Client: The target is shikimate kinase from Entotheonella; the sequence may be one domain of it.
Target sequence: MNVILTGMRGTGKSSIGSALAARLAFRFVDTDEVIETLAGQRIADIVAEQGWAHFRELERQAVIQCAAADRQVIAVGGGTLMDEGNTAYLKAQGVVVLLVCELSILQRRISGEGNRPSLTGQGSAVAELAHVWETRRERYYAVADITVDVSEETEDFMQDTVRKATQVEGLLQQYGKDIISK
Starting binder sequence: PTQAKLELLAKIAVQLYDEKKAEVPDYPYLKEIEDAADKFVANKTLENAEEFADLVSGYDEVDVFESVLR

Modelled complex:
């Protein structure tokens, strides 16, 4: 059994996923790292030199490799499960957990809270984030077995991450109490 | 960032614009993204790179861009 973490950029797939893997005594896997290992290149170089379509081919190979093992928490890219084939491979031995966050909070996380100057296109940047969500929302909910709201924040990012990972663990136990143990 | 990194980022910016256009050809702010990419390609500065990145910030793929940028 694997746990697949998906969601929009900024929802904490890697940080929450790493903490959850530690709690479950599972291996943490980031599909971006698998892609780079398969290609022998950084993703930036893959995209710049060979284009987005080639990145998606490597992404499929990474998904197939990840799906062949168990006892993993797998963080996937925000677009990975938009592909039906990738979804089928990962769900065959996995539970999909969708991380959701209020768009206003995602905007702040992505912008780095005053670390970037305000741009003339500030309205268009907000519209872009909302448009990505609207484009993907239906598919995200269709593939998710569990949905977790990760909007809540305190001053202590590490404690927030641990709390959220503990919450996901509890929901997984409830979800698969009759399924996981076999 | 070095000039070599900025040149790499300009190639990635063109790819991100092309992907956005292919995915959502009627996105109302597509022209602003195109103009920002063209501006960055024409004048490869940190400021122009950051301006472009902000306009496509909803894509995970911008993490690739920002990791090169720093």
């Amino acid at each position: 059994m694997n746990v697949i973490l998906t969601g929009m950029r900024g929802t904490g797939k890697s940080s929450i996923g790493s903490a959850l893997a530690a709690r479950l005594a599972f291996r943490f896997v980031d599909t971006d790292e698998v892609i780079e290992t398969l290609a022998g290149q950084r993703i930036a170089d893959i995209v710049a030199e060979q284009g987005w379509a080639h990145f998606r081919e490597l992404e499929r190979q990474a998904v197939i490799q990840c799906a062949a093992a168990d006892r993993q928490v797998i963080a996937v890219g925000g677009g990975t499960l938009m592909d039906e084939g990738n979804t089928a491979y990962l769900k065959a031995q996995g539970v999909v957990v969708l991380l959701v966050c209020e768009l206003s909070i995602l905007q702040r996380r992505i912008s780095g809270e005053g670390n970037r100057p305000s741009l003339t296109g500030q309205g268009s940047a907000v519209a872009e984030l909302a448009h990505v969500w609207e484009t993907r929302r239906e598919r995200y909910y269709a593939v998710a077995d569990i949905t977790v709201d990760v909007s809540e924040e305190t001053e202590d990012f590490m404690q927030d991450t641990v709390r959220k990972a503990t919450q996901v663990e509890g929901l997984l136990q409830q979800y698969g109490k009759d399924i996981i143990s076999k | 960032p070095t000039q070599a990194k900025l040149e790499l980022l300009a190639k990635i910016a063109v790819q991100l614009y092309d992907e956005k256009k292919a995915e959502v050809p009627d996105y109302p702010y597509l022209k602003e993204i195109e103009d920002a990419a063209d501006k960055f390609v024409a004048n490869k500065t940190l400021e122009n790179a950051e301006e472009f990145a902000d306009l496509v910030s909803g894509y995970d793929e911008v993490d690739v861009f920002e990791s090169v940028l720093r």

Consultant: Everything here, structures and binding outcomes alike, is computed rather than measured, so experiments could disagree.

Client: The starting design is the first baseline. Val56 sits in the binder's helix 3. What happens to affinity for the target when Val56→Leu is introduced?

Consultant: Affinity is predicted to rise, so this mutant becomes the baseline. Val56 has only marginal contact with the target's Glu128, and Leu56 has no more. The visible changes are elsewhere on the binder: Asp60 gains a salt bridge with the target's Arg136, and Val64 now reaches Val47 and Trp52, while Val62 loses Arg9. The larger hydrophobic side chain may help by supporting the binder itself, but the contacts don't settle that.

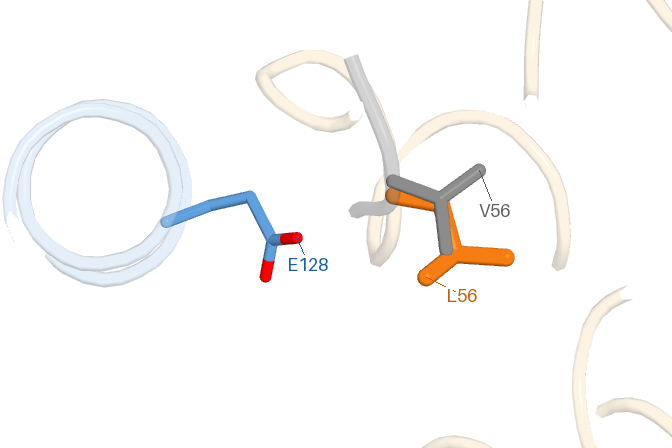
Val56→Leu on the binder, with the old side chain in gray, the new one in orange and the target's Glu128 in blue. In every panel, a dashed line is a polar contact in that particular model; the discussion ignores those that don't recur across predictions.

Client: Next, a triple mutant: Pro28→His in a loop, plus Glu61→Tyr and Asp63→Leu in helix 4. If the binder carried all three, would its binding to the target get stronger?

Consultant: No, it is predicted to weaken severely, and the baseline stays. In the baseline, Pro28 rests against the target's His131. Glu61 lies against Trp52 and forms salt bridges with Arg56 and Arg136, and Asp63 pairs with Arg9. The mutant has no reliable predicted placement on the target, so there are no new contacts to read. Two acids that face arginines are gone, which plausibly hurts, but the three mutations can't be separated here.

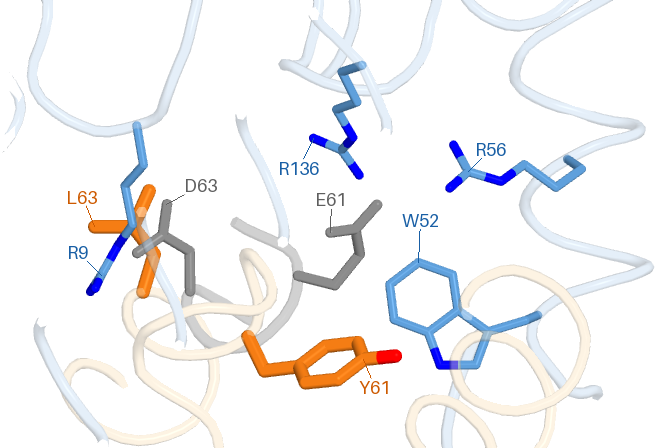
Glu61→Tyr and Asp63→Leu, with the variant laid onto the earlier design's pose, near target residues Arg9, Trp52, Arg56 and Arg136.

Client: Glu50 is in helix 3, lying against the target's Arg116. After Glu50→Arg, how well does this binder bind?

Consultant: Probably better than before, on the predictions, and the mutant becomes the baseline. The contacts don't explain why. Arg50 has no lasting contact with the target, and simple charge reasoning would have favored keeping an acid near Arg116. Elsewhere the changes are small: Val62 regains its contact with Arg9, and Leu8 loses Ala48.

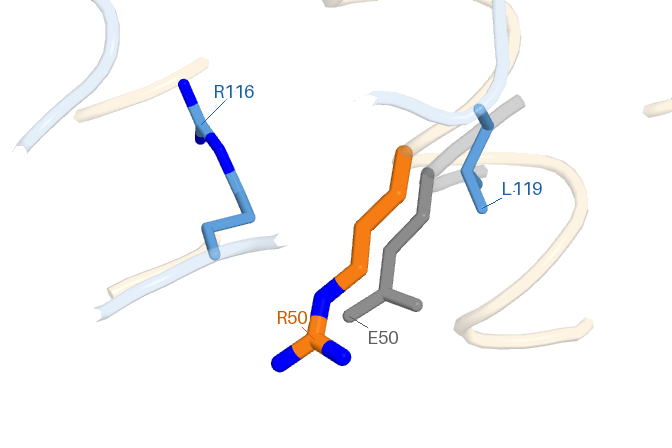
Glu50→Arg on the binder, near target residues Arg116 and Leu119.

Client: Val24 is in the loop after helix 1, just grazing the target's Thr135. What happens to affinity when Val24→Leu is introduced?

Consultant: Affinity is predicted to hold steady, so the baseline is unchanged. Locally the mutation looks productive: Leu24 lies against His131, Val132 and Thr135. Other contacts shift, though. Tyr59 leaves Val132, and Asp60 loses both its salt bridge with Lys13 and its hydrogen bond to the backbone of Gly78. Those losses may offset what the larger hydrophobic side chain gains.

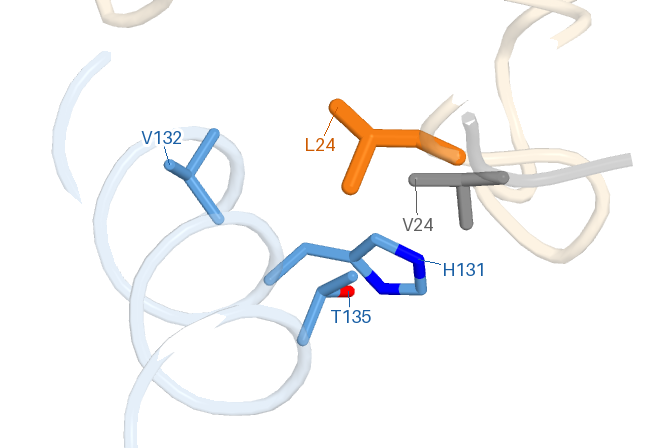
Val24→Leu on the binder, near target residues His131, Val132 and Thr135.

Client: Asp60 opens helix 4. If the binder carried Asp60→Arg, would its binding to the target get stronger?

Consultant: No, it is expected to weaken drastically, and the baseline stays. Asp60 is one of the busiest residues in the interface. Its side chain hydrogen-bonds to the backbone of the target's Arg9 and Gly78, and it forms salt bridges with Lys13 and Arg136. The mutant has no trustworthy pose. The likely reason is charge: arginine puts a positive group where the target is already positive.

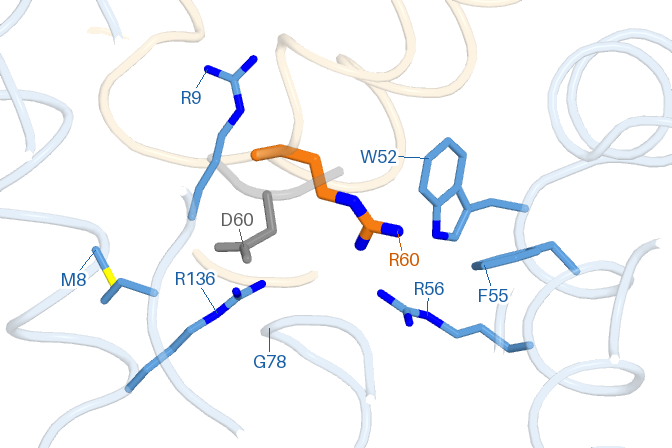
Asp60→Arg, with the variant laid onto the earlier design's pose, near target residues Met8, Arg9, Trp52, Phe55, Arg56, Gly78 and Arg136.

Client: Another triple mutant changes the same residue differently: Asp60→Gly, with Lys20→Arg in helix 1 and Leu55→Arg in helix 3. After these, how well does this binder bind?

Consultant: Probably far less well than before, by prediction, so the baseline stays. In the baseline, Lys20 forms a salt bridge with the target's Glu128, Leu55 sits against Thr120, and Asp60 makes the contacts just described. The mutant's pose is too uncertain to show what replaces them. Glycine has no side chain to pair with Lys13 or Arg136, which may contribute, but no single mutation can be blamed.

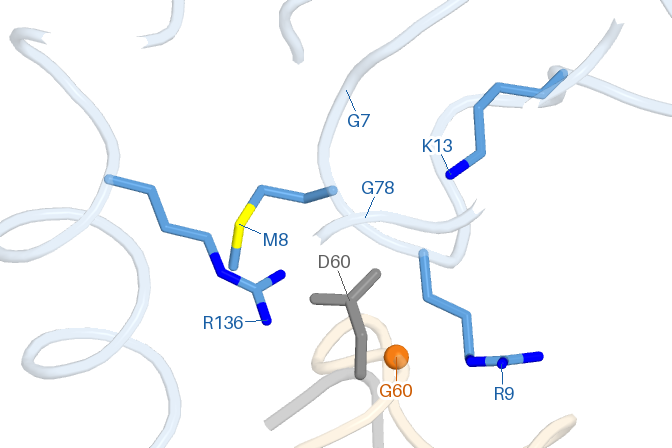
Asp60→Gly on the binder, near target residues Gly7, Met8, Arg9, Lys13, Gly78 and Arg136.

Client: Asp63 is also in helix 4, paired with the target's Arg9. What happens to affinity when Asp63→Ala is introduced on its own?

Consultant: Affinity is predicted to fall sharply, and the baseline stays. Ala63 keeps no lasting contact with the target. The binder's Glu66 picks up a salt bridge with Arg9, but that evidently doesn't compensate in the model. Asp60 also loses its salt bridge with Lys13 and its contacts with Gly78. The simplest inference is that Arg9 needs an acid at position 63, and alanine has no charge to offer.

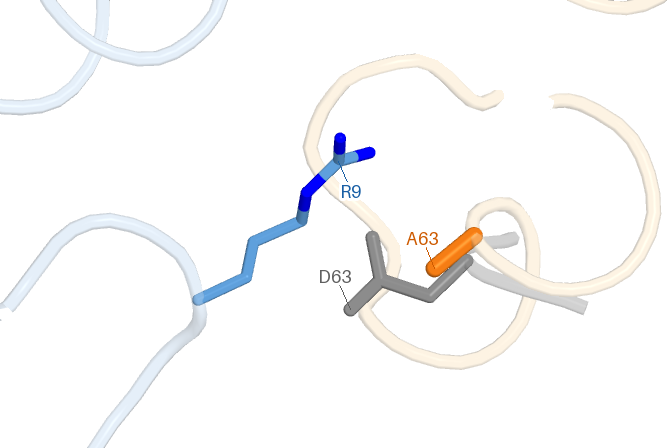
Asp63→Ala on the binder, near the target's Arg9.

Client: Gly58 is in the loop before helix 4, where its backbone hydrogen-bonds to the target's Glu128. If the binder carried Gly58→Ala, would its binding get stronger?

Consultant: No, a large loss is predicted, and the baseline stays. Ala58 does touch more of the target, resting against Glu128 and Leu129, but the backbone hydrogen bond to Glu128 disappears. Even one added methyl group may be too much bulk for this spot. More contact isn't automatically better contact.

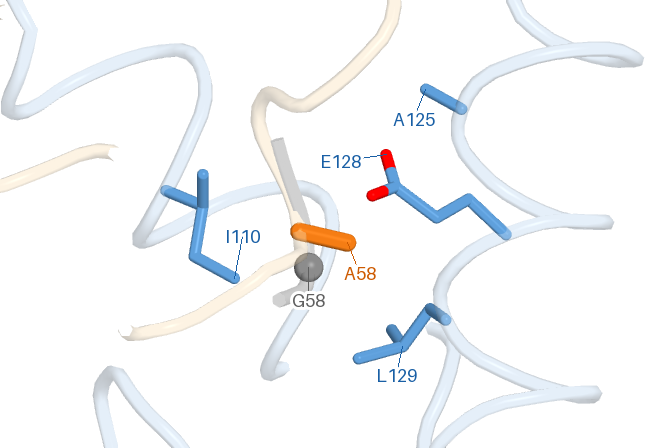
Gly58→Ala on the binder, near target residues Ile110, Ala125, Glu128 and Leu129.

Client: Glu23 is near the end of helix 1, in a salt bridge with the target's Arg136. After Glu23→Gln, which is almost the same size, how well does this binder bind?

Consultant: Probably much less well than before, according to the predictions, so the baseline stays. The mutant has no dependable pose, so its new contacts can't be read. Because glutamine nearly matches glutamate in size but is neutral, the lost negative charge opposite Arg136 is the likely cause.

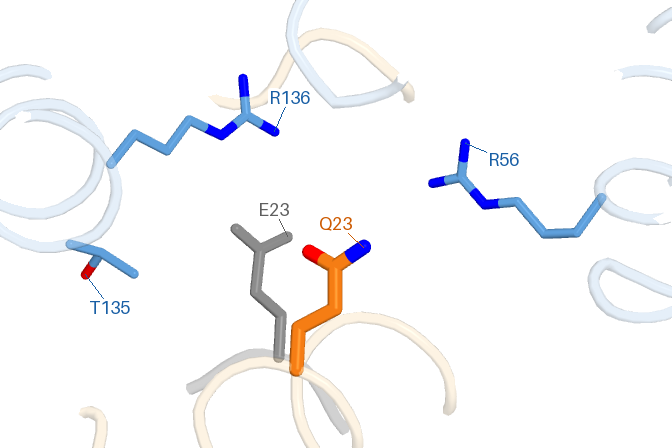
Glu23→Gln on the binder, near target residues Arg56, Thr135 and Arg136.

Client: Lys11 is in helix 1, lying against the target's Ala48. What happens to affinity when Lys11→Arg is introduced, keeping the positive charge?

Consultant: Affinity is predicted to fall, though not as steeply as in the last mutant, and the baseline stays. Arg11 still lies against Ala48. Elsewhere, Tyr27 gains a hydrogen bond to the target's Glu128 and Tyr29 gains contact with Ala127, while Asp60 loses its salt bridge with Arg136. These contacts don't give a clear reason for the drop.

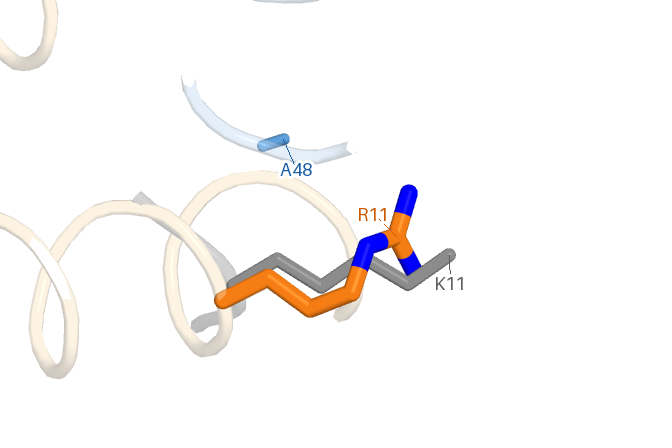
Lys11→Arg on the binder, near the target's Ala48.

Client: One position along helix 1, Ile12 sits against the target's Ala44 and Ala48. If the binder carried Ile12→Thr, would its binding get stronger?

Consultant: No, it is predicted to weaken greatly, and the baseline stays. The mutant's placement on the target is unreliable. Threonine is smaller and more polar than isoleucine, so it probably makes a poorer partner for the two alanines.

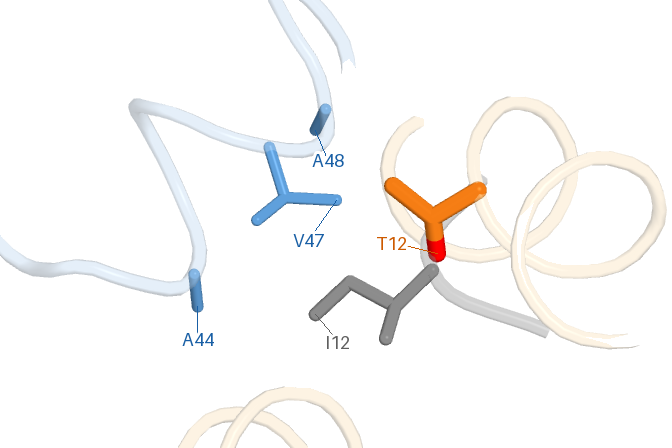
Ile12→Thr on the binder, near target residues Ala44, Val47 and Ala48.

Client: Back to Glu23, this time with a hydrophobic replacement. After Glu23→Ile, how well does this binder bind?

Consultant: Probably far less well than before, in the model, so the baseline stays. Again there is no pose to rely on. Isoleucine, like glutamine, can't form the salt bridge with Arg136. Two quite different neutral side chains fail here in the predictions, which strengthens the inference that the charge matters.

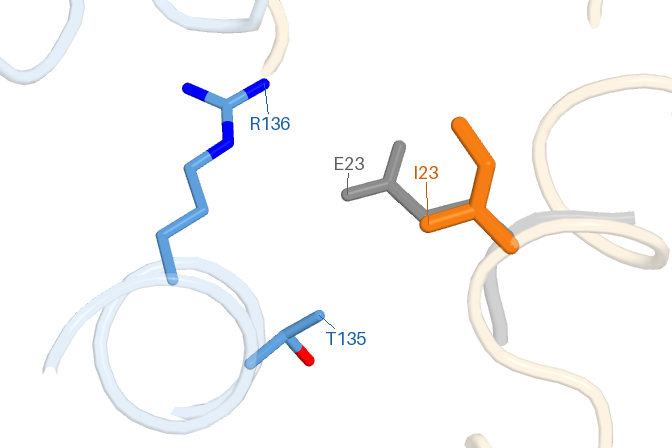
Glu23→Ile on the binder, near target residues Thr135 and Arg136.

Client: Position 56 in helix 3 now holds leucine, close to the target's Glu128. What happens to affinity when Leu56→Lys is introduced?

Consultant: Affinity is predicted to drop heavily, and the baseline stays. A lysine near Glu128 might sound attractive, but the mutant has no convincing pose. Leu56 makes so little contact with the target that the interface doesn't explain the size of the loss. Possibly the position needs a hydrophobic side chain for the binder's own packing.

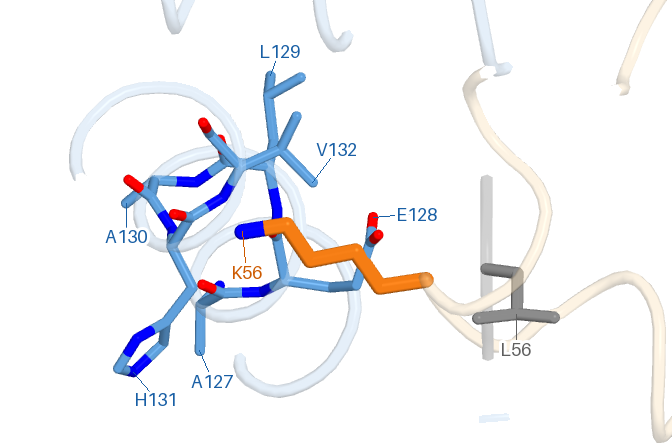
Leu56→Lys, with the variant laid onto the earlier design's pose, near target residues Ala127, Glu128, Leu129, Ala130, His131 and Val132.

Client: The next mutant combines Lys20→Phe in helix 1, Val24→Leu in the loop after it, and Glu32→Ile in helix 2. If the binder carried all three, would its binding to the target get stronger?

Consultant: Yes, it is predicted to get stronger, and this mutant becomes the baseline. Phe20 gives up the salt bridge with the target's Glu128 but still lies against that residue. Leu24 again covers His131, Val132 and Thr135. Position 32 has no lasting target contact before or after. Val24→Leu alone was roughly neutral, so the gain seems to need at least one of the other two, but which one is unknown.

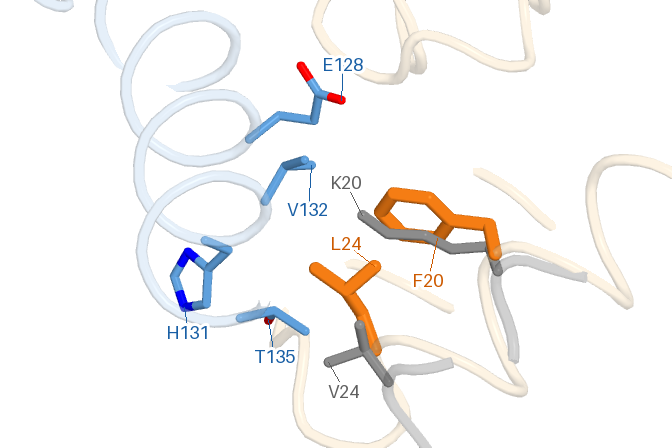
Val24→Leu and Lys20→Phe on the binder, near target residues Glu128, His131, Val132 and Thr135.

Client: Glu19, in helix 1, lies against the target's Trp52. After Glu19→Asp, how well does this binder bind?

Consultant: Probably less well than before, on the predictions, so the baseline stays. Asp19 still touches Trp52, but other contacts go: Leu24 leaves His131, Tyr27 leaves Glu128, and the backbone of Gly58 loses its hydrogen bond to Glu128. New contacts from Tyr29 and Ile32 don't make up for it. Aspartate's shorter side chain may fit less well against Trp52.

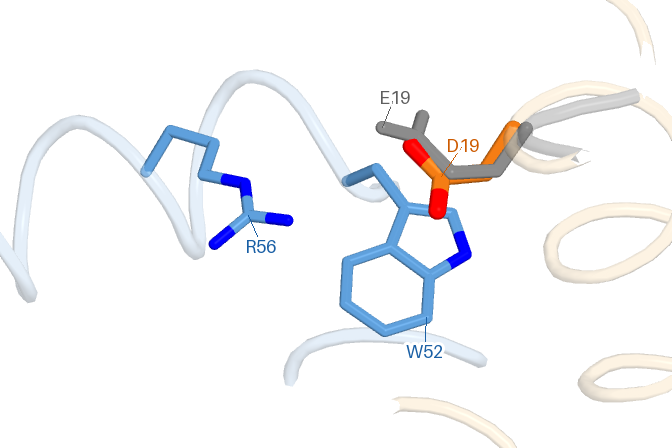
Glu19→Asp on the binder, near target residues Trp52 and Arg56.

Client: Glu61 in helix 4 gets the same shortening. What happens to affinity when Glu61→Asp is introduced?

Consultant: Affinity is predicted to fall, and the baseline stays. Asp61 keeps its contact with Trp52 but loses the salt bridges with Arg56 and Arg136. The charge is unchanged, so the shorter side chain probably can't reach them. Tyr59 also loses its contacts with Val132 and Arg136 and its backbone hydrogen bond to Glu128.

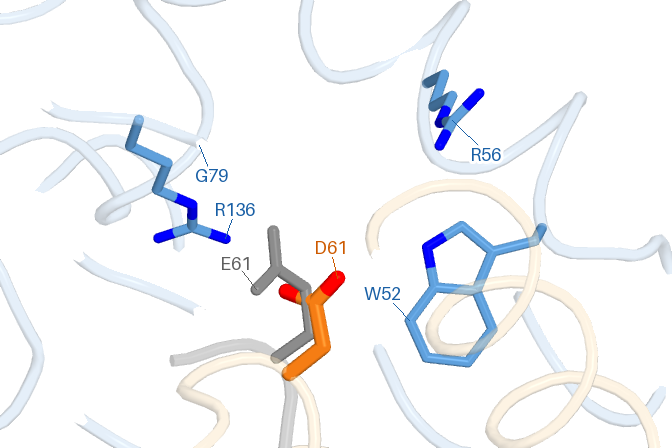
Glu61→Asp on the binder, near target residues Trp52, Arg56, Gly79 and Arg136.

Client: Which design is best overall?

Consultant: The current baseline, which carries Lys20→Phe, Val24→Leu, Glu32→Ile, Glu50→Arg and Val56→Leu. It is predicted to bind far better than the starting design.
Final binder sequence: PTQAKLELLAKIAVQLYDEFKAELPDYPYLKIIEDAADKFVANKTLENAREFADLLSGYDEVDVFESVLR

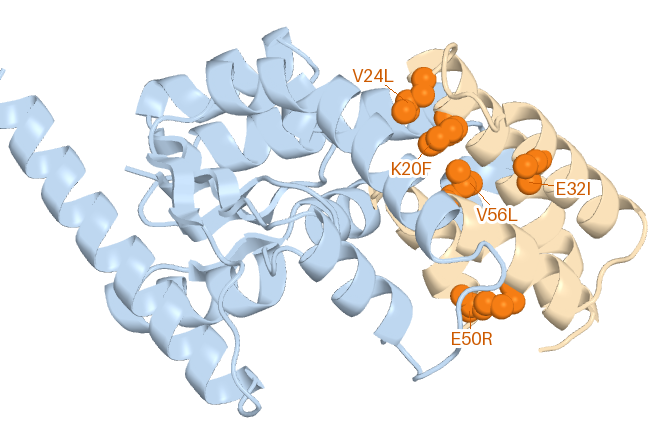
The whole final complex, with the target in pale blue, the binder in pale orange and the side chains that differ from the start as orange spheres.

Client: So what does this target want from a binder?

Consultant: Above all, the predictions favor acids facing its positive patch. Keep glutamate at 23 for Arg136 and aspartate at 63 for Arg9. Keep aspartate at 60, near Lys13 and Arg9; arginine there is predicted to be very damaging. Glutamate suits 61, where it reaches Arg56 and Arg136, and also 19, beside Trp52. At both, aspartate is predicted to be worse, so length matters as well as charge.

The second need is a hydrophobic face on helix 1. Isoleucine at 12 suits Ala44 and Ala48, and threonine should be avoided. Leucine at 24 covers His131, Val132 and Thr135, but helps only in combination. Phenylalanine at 20 belongs to that same combination, so its own value is unproven.

Leave Gly58 alone, since even alanine is predicted to cost a lot. Lysine is favored over arginine at 11, for no clear reason. Away from the main contacts, leucine is favored at 56, where lysine does badly, and arginine is favored over glutamate at 50, though the contacts don't say why.